Minibinder replacements against an Enterobacteriaceae DUF1471 protein

The target is a DUF1471 domain-containing protein from Enterobacteriaceae.

Target sequence: MKRLFKVVALSSLLFSGIIHAEIDSSAMAAALQKAQAVYNIVGEGDAAEVDWSHPKEVPGLKDPANPEKKLQVVEWEAFNPGYKTYHRIRVLVNYQGAPVGVESLYLGQ

Starting binder sequence: GKPYRFRGRALPYIDEDGEPRVYISITDIPPDEKAKEKAKKFLLLHKEWFLEDFKDSEKARKQVKEAVEKALKEVEQ

Co-folded model of the target and the binder:
């Protein structure tokens, strides 16, 4: 019912990534923390300069450590307005809510 | 600004013998020294994270160190 409640209450917002996500809030916070740490390495500038309020769940992956489970994948498009650069940061979250991997891709300006 | 970059992925798994291991993949690194430096930092950050995750398994910690060292050498090429 939690998914249905979100769908009913947000039927006009079906495209929202965070609303479609079944990721626990503590797992989301841990995923964001890792996304920002990676951005501070791979990005231009500082993660504090980026708006992280628009996560989006994208198609999951098979979990190689737990073959019967899937990794949930949360994506941010990290735009730094000072450098005018875009990075795609994806955090892979296992079934227990632990962020276990990160993918980063520079998208350009 | 063309898309560079590297695509980094690091995640734990259990091998066919039941041993914990990490999978580390760095792909699409352009021949730019800044991109290589960022890829190395990405690997070292994940080394730090995995060594903490496996603080109770010396075998897993050894495999993490070996996997990261191999990936670091590949970035240099």
């Amino acid at each position: 019912m939690k998914r249905l409640f979100k769908v009913v209450a947000l039927s006009s917002l079906l495209f929202s990534g965070i609303i479609h996500a079944e990721i626990d809030s503590s797992a989301m916070a841990a995923a964001l923390q890792k996304a920002q740490a990676v951005y501070n390495i791979v990005g231009e500038g500082d993660a504090a300069e980026v708006d992280w309020s628009h996560p989006k769940e994208v198609p999951g992956l098979k979990d190689p450590a737990n073959p019967e489970k899937k990794l949930q994948v949360v994506e941010w498009e990290a735009f730094n307005p000072g450098y005018k650069t875009y990075h795609r940061i994806r955090v892979l979250v296992n079934y227990q809510g632990a962020p276990v991997g990160v993918e980063s891709l520079y998208l350009g300006q | 600004g063309k898309p560079y970059r590297f695509r980094g992925r690091a995640l734990p798994y259990i091998d066919e013998d039941g041993e914990p291991r990490v999978y580390i993949s760095i792909t699409d690194i352009p021949p730019d020294e800044k991109a290589k430096e960022k890829a190395k930092k990405f690997l070292l950050l994940h080394k730090e994270w995995f060594l903490e995750d496996f603080k109770d398994s010396e075998k897993a910690r050894k495999q993490v160190k070996e996997a990261v060292e191999k990936a670091l050498k590949e970035v240099e090429q």

All structures and binding outcomes here are computed predictions, and none comes from an experiment.

The first candidate makes the replacement R9->Y in the binder's first strand, where arginine forms a salt bridge with target E103. Relative to the start, this is predicted to be beneficial for binding, and the candidate becomes the incumbent. Tyrosine lies against target L92 and G101, while binder Y4 and F6 gain backbone hydrogen bonds to target Y106 and S104. The ring probably suits this nonpolar patch and helps the strands pair.

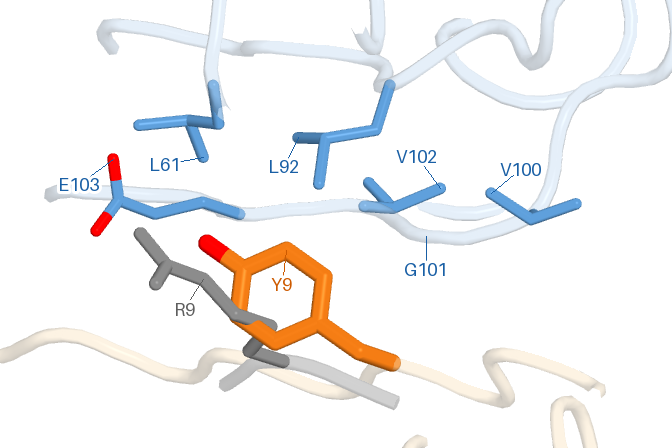
R9->Y near target L92, G101 and E103, with the old side chain gray, the new one orange and target residues blue. Here and below, any dashes link polar atoms that lie close in one sampled model; the text follows the consensus of the predictions, so the two can differ.

F42->I changes a residue in the binder's first helix that rests on target V38. With it, the binder is expected to bind less avidly than the incumbent. Isoleucine meets target I41 instead, binder W49 leaves target V38, and the salt bridges to target E44 disappear. A shorter, branched side chain may seat the helix differently.

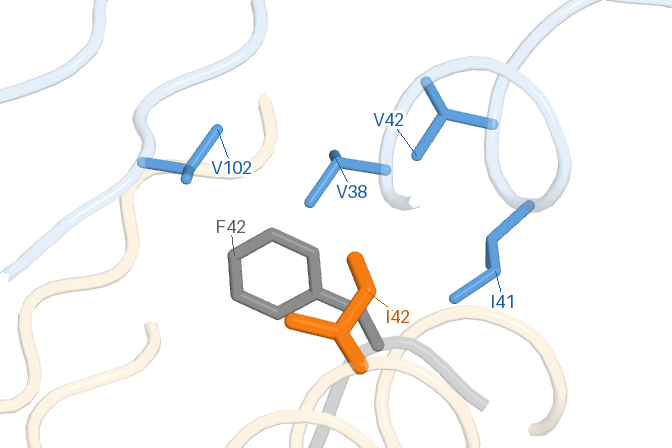
F42->I beside target V38, I41, V42 and V102.

G8->W/W49->Y replaces a strand glycine whose backbone hydrogen-bonds to target V102 and a helix tryptophan covering target K34, A37 and V38. The short version: far worse predicted binding. W8 only grazes target V102, and Y49 finds no lasting partner. Crowding at the strand and lost nonpolar coverage are both plausible causes, and this candidate cannot separate them.

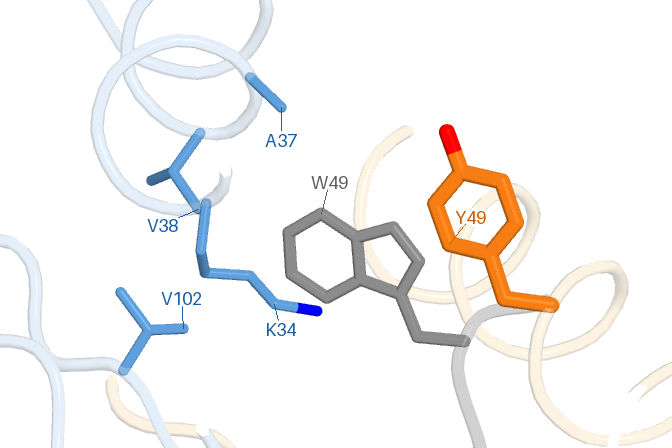
W49->Y beside target K34, A37, V38 and V102.

P3->A alters a binder loop residue that just brushes target Y106. It is predicted to be neutral for binding, so the incumbent stays. Alanine makes the same marginal contact, suggesting that this side chain matters little, although binder R5 loses touch with target L105.

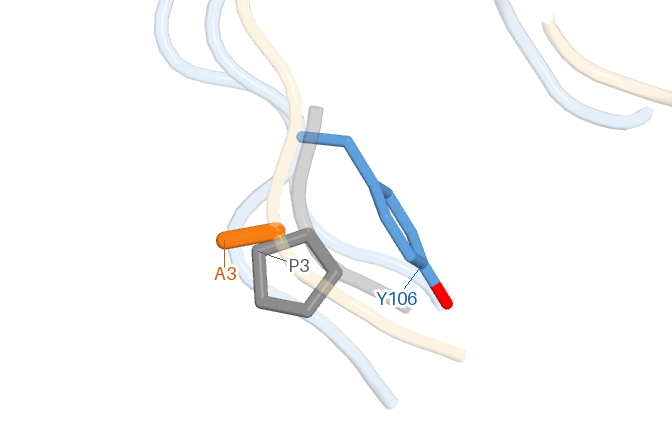
P3->A beside target Y106.

K38->N/L45->I changes the binder helix. Lysine touches target V42, hydrogen-bonds to its backbone and forms a salt bridge with target E44, while leucine spans target A37, V38 and I41. This binder is predicted to bind far less avidly. N38 scarcely reaches the target, I45 keeps only target I41, and the binder shifts, losing a backbone bond to target S104. Lost reach at either position could be responsible.

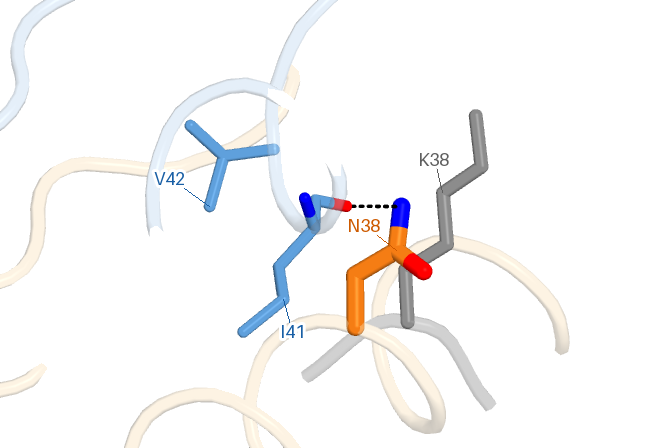
K38->N near target I41 and V42, with the old binder overlaid on the new pose.

A10->I/L45->Q replaces the same leucine, along with an alanine whose backbone bonds to target V100. In short, computed binding is far worse. I10 loses that bond, and Q45 contacts only target I41. Polar glutamine probably suits this nonpolar surface poorly, but the disturbed strand pairing could matter as much.

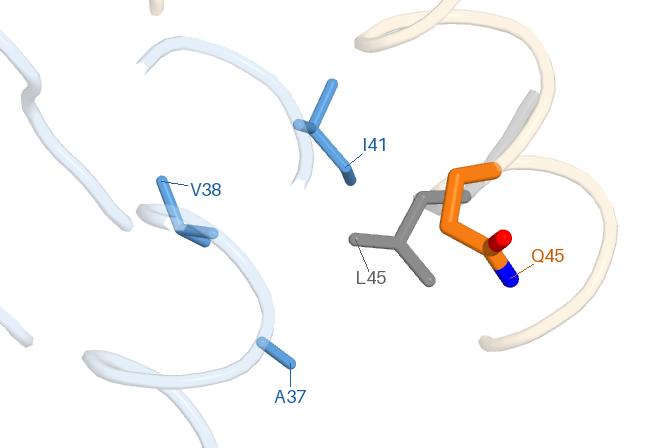
L45->Q beside target A37, V38 and I41.

K38->R exchanges the binder lysine that engages target V42 and E44. Relative to the incumbent, it is expected to be neutral for binding and is not kept. Arginine preserves those interactions and adds a hydrogen bond to the backbone of target G43. Either long, positive side chain seems sufficient.

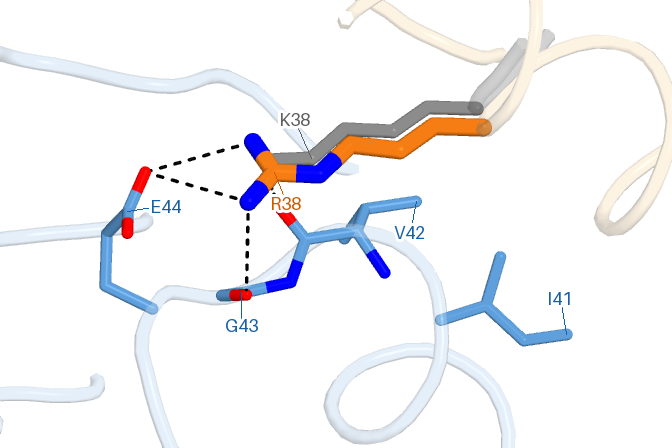
K38->R beside target I41, V42, G43 and E44.

R5->T shortens a binder strand residue lying against target E103 and L105. The binder is predicted to bind much less avidly. Threonine touches target Y106 instead, binder F6 loses its backbone bond to target S104, and binder Y9 leaves target G101. Arginine's long side chain may help hold the paired strands together.

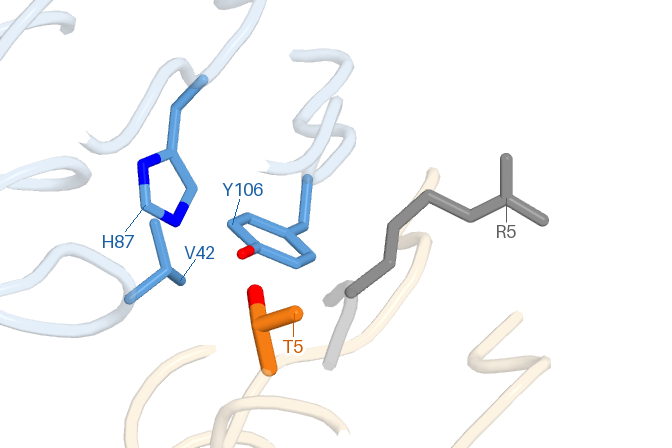
R5->T near target V42, H87 and Y106, with the old binder overlaid on the new pose.

Y13->F removes the hydroxyl from a binder ring touching target A65. The short version: essentially no change in predicted binding, and the incumbent stands. Phenylalanine keeps the contact, so the hydroxyl appears dispensable.

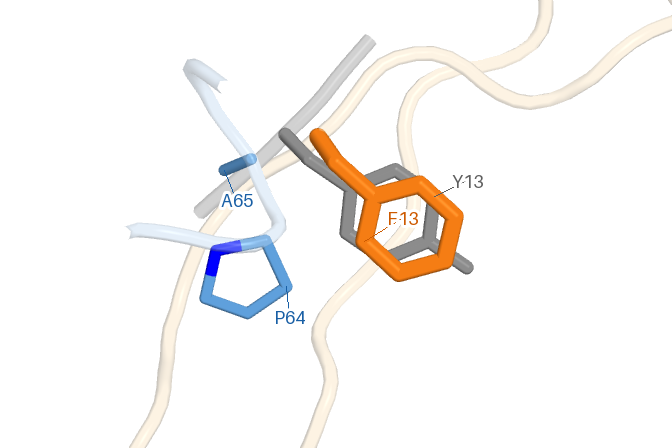
Y13->F beside target P64 and A65.

F42->M puts a flexible chain in place of the binder ring on target V38. It is modelled as detrimental to binding. Methionine reaches target V38, I41 and V42, so lost contacts do not explain the result. Taken with the isoleucine candidate, it suggests a preference for a rigid aromatic ring.

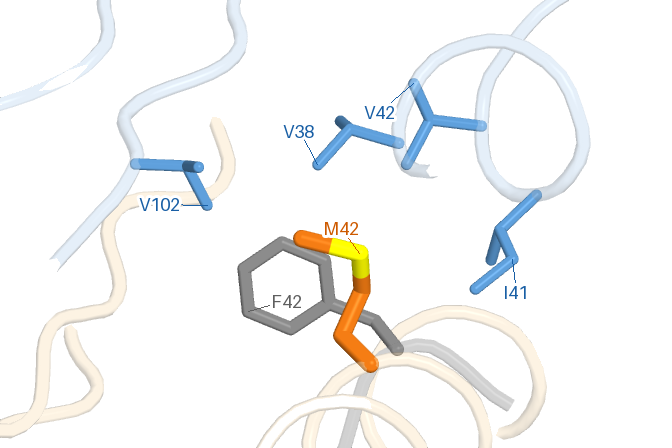
F42->M beside target V38, I41, V42 and V102.

D28->F replaces a binder loop aspartate that has no persistent contact with the target. The binder is predicted to bind more avidly, and the replacement joins R9->Y in the incumbent. Phenylalanine does not engage the target either. Binder L11 gains target A65 and binder Y9 loses target G101, but these changes offer no clear explanation.

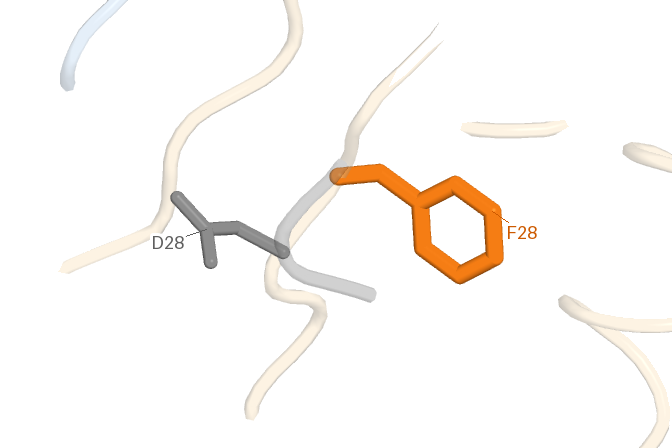
D28->F, with no target residue near enough to be drawn.

Y23->K changes a residue in the binder's second strand that leans on target P64 and A65. In brief, predicted binding is worse than the incumbent's. Lysine retains both contacts and binder Y9 also reaches target P64, so the contacts alone give no reason. A flat ring may fit against proline better than a charged, flexible chain does.

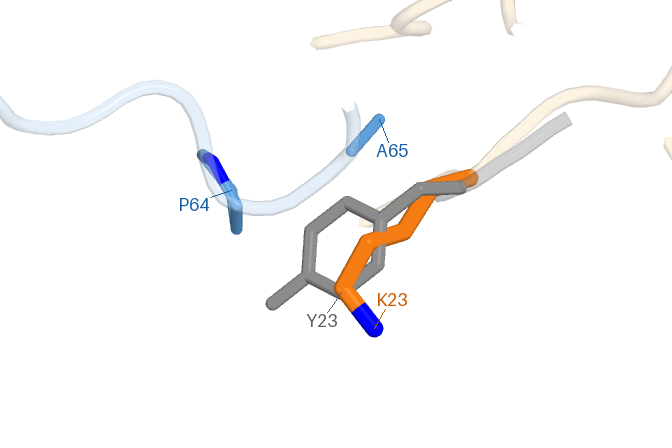
Y23->K beside target P64 and A65.

G8->K/Y23->N replaces that tyrosine together with the glycine paired to target V102. The combination is predicted to be very detrimental to binding. K8 loses the backbone bond, N23 has no stable target partner, and binder Y9 and L11 let go of target L92 and A65, respectively. Both added bulk at position 8 and the missing ring may contribute.

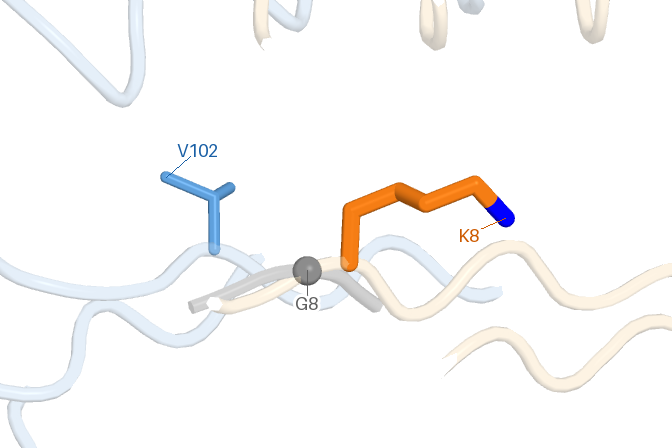
G8->K beside target V102.

Y23->D puts an acid in place of the binder ring on target P64 and A65. The binder is expected to bind less avidly. Aspartate holds neither contact, and binder Y9 and L11 again lose target L92 and A65. A new salt bridge from binder R7 to target E103 apparently cannot make up for the ring.

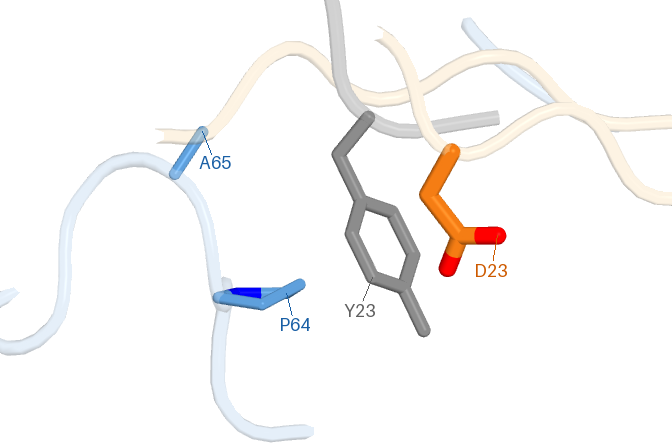
Y23->D beside target P64 and A65.

G8->W/W49->Q replaces the glycine bonded to target V102 and the tryptophan that now touches target K34, A37, V38 and V102. The short version: much worse computed binding. Here W8 keeps the backbone bond and lies along target V100, G101 and V102. However, Q49 disengages, and binder L45 loses target A37 and V38. A loosened helix is a plausible cause, though either replacement could produce it.

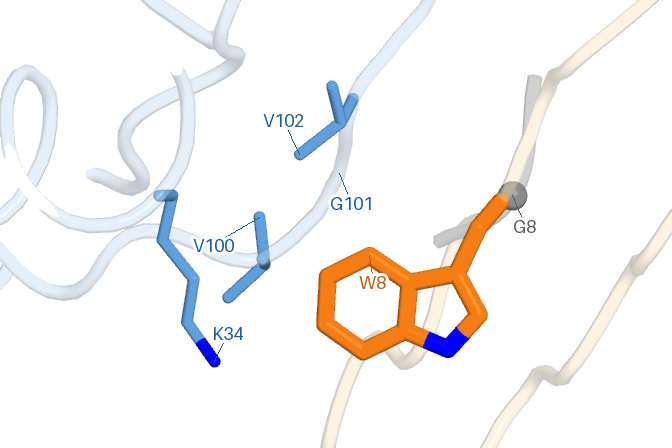
G8->W near target K34, V100, G101 and V102.

Y4->F/Y9->H changes two binder tyrosines. Y4 rests on target Y106, pairs with its backbone, and hydrogen-bonds to target H87 and the backbone of target V42, while Y9 touches target L92. The pair of replacements is expected to be detrimental to binding. F4 loses those bonds and only skims target L105 and Y106, and H9 moves to target E103. The missing hydroxyl at position 4 or the smaller, more polar ring at 9 could account for this.

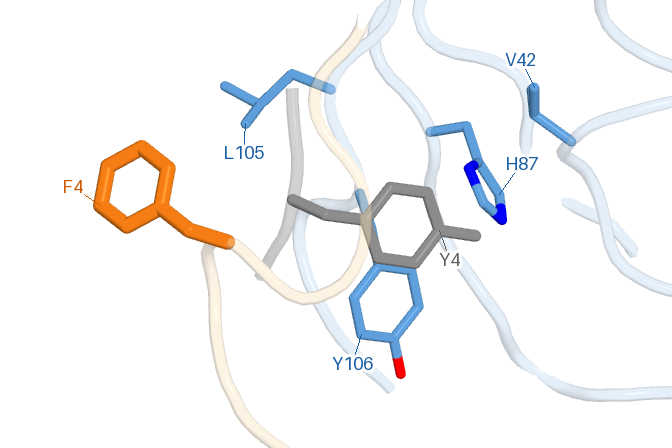
Y4->F near target V42, H87, L105 and Y106.

G8->A/I26->L changes the glycine paired to target V102 and a second-strand isoleucine with no regular target contact. The binder is predicted to bind more avidly, and both replacements are kept. A8 preserves the backbone bond, and L26 still has no lasting target partner. Binder R7 gains a salt bridge to target E103, although binder R5 approaches the likewise positive target R88. Alanine may steady the strand without crowding it, or leucine may improve the binder's own packing, but neither is tested alone.

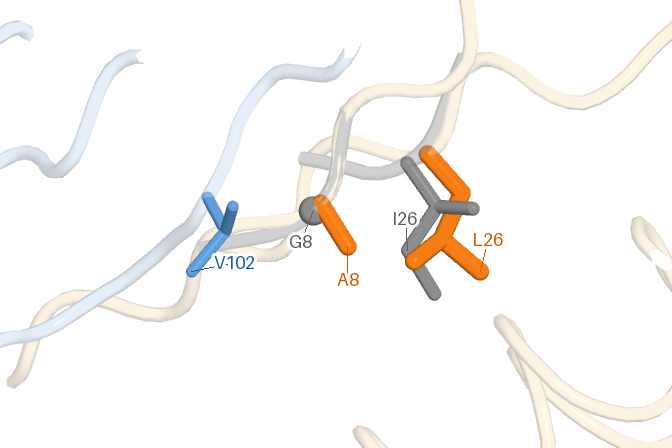
G8->A/I26->L, shown with target V102.

This candidate is the best overall. It carries G8->A/R9->Y/I26->L/D28->F and is predicted to bind far better than the start, with a confidently modelled interface.

Final binder sequence: GKPYRFRAYALPYIDEDGEPRVYISLTFIPPDEKAKEKAKKFLLLHKEWFLEDFKDSEKARKQVKEAVEKALKEVEQ

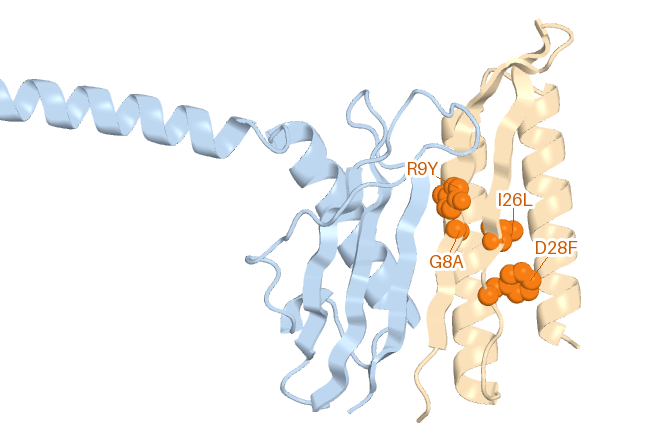
The final complex, with the target pale blue, the binder pale orange and side chains that differ from the start as orange spheres.

The predictions favor a binder strand whose backbone at positions 4, 6, 8 and 10 pairs with target Y106, S104, V102 and V100. Along it, they favor a long arginine at 5 and tyrosine at 9, against target L92. Tyrosine at 4 and small residues at 8 and 10 also look preferable, though that evidence comes from paired replacements. The target loop at P64 and A65 appears to suit a ring at binder position 23 and accepts either tyrosine or phenylalanine at 13. Phenylalanine at 28 is favored for no evident interface reason.

On the binder helix, the predictions favor nonpolar F42, L45 and W49 over target A37, V38 and I41, with lysine or arginine at binder position 38 reaching target V42 and E44. They argue against removing the rings at binder positions 23 and 42 or putting threonine at 5. Less certainly, since these changes never come alone, they also disfavor bulk at 8 or 10, a short residue at 38, a polar or beta-branched one at 45 and a smaller one at 49.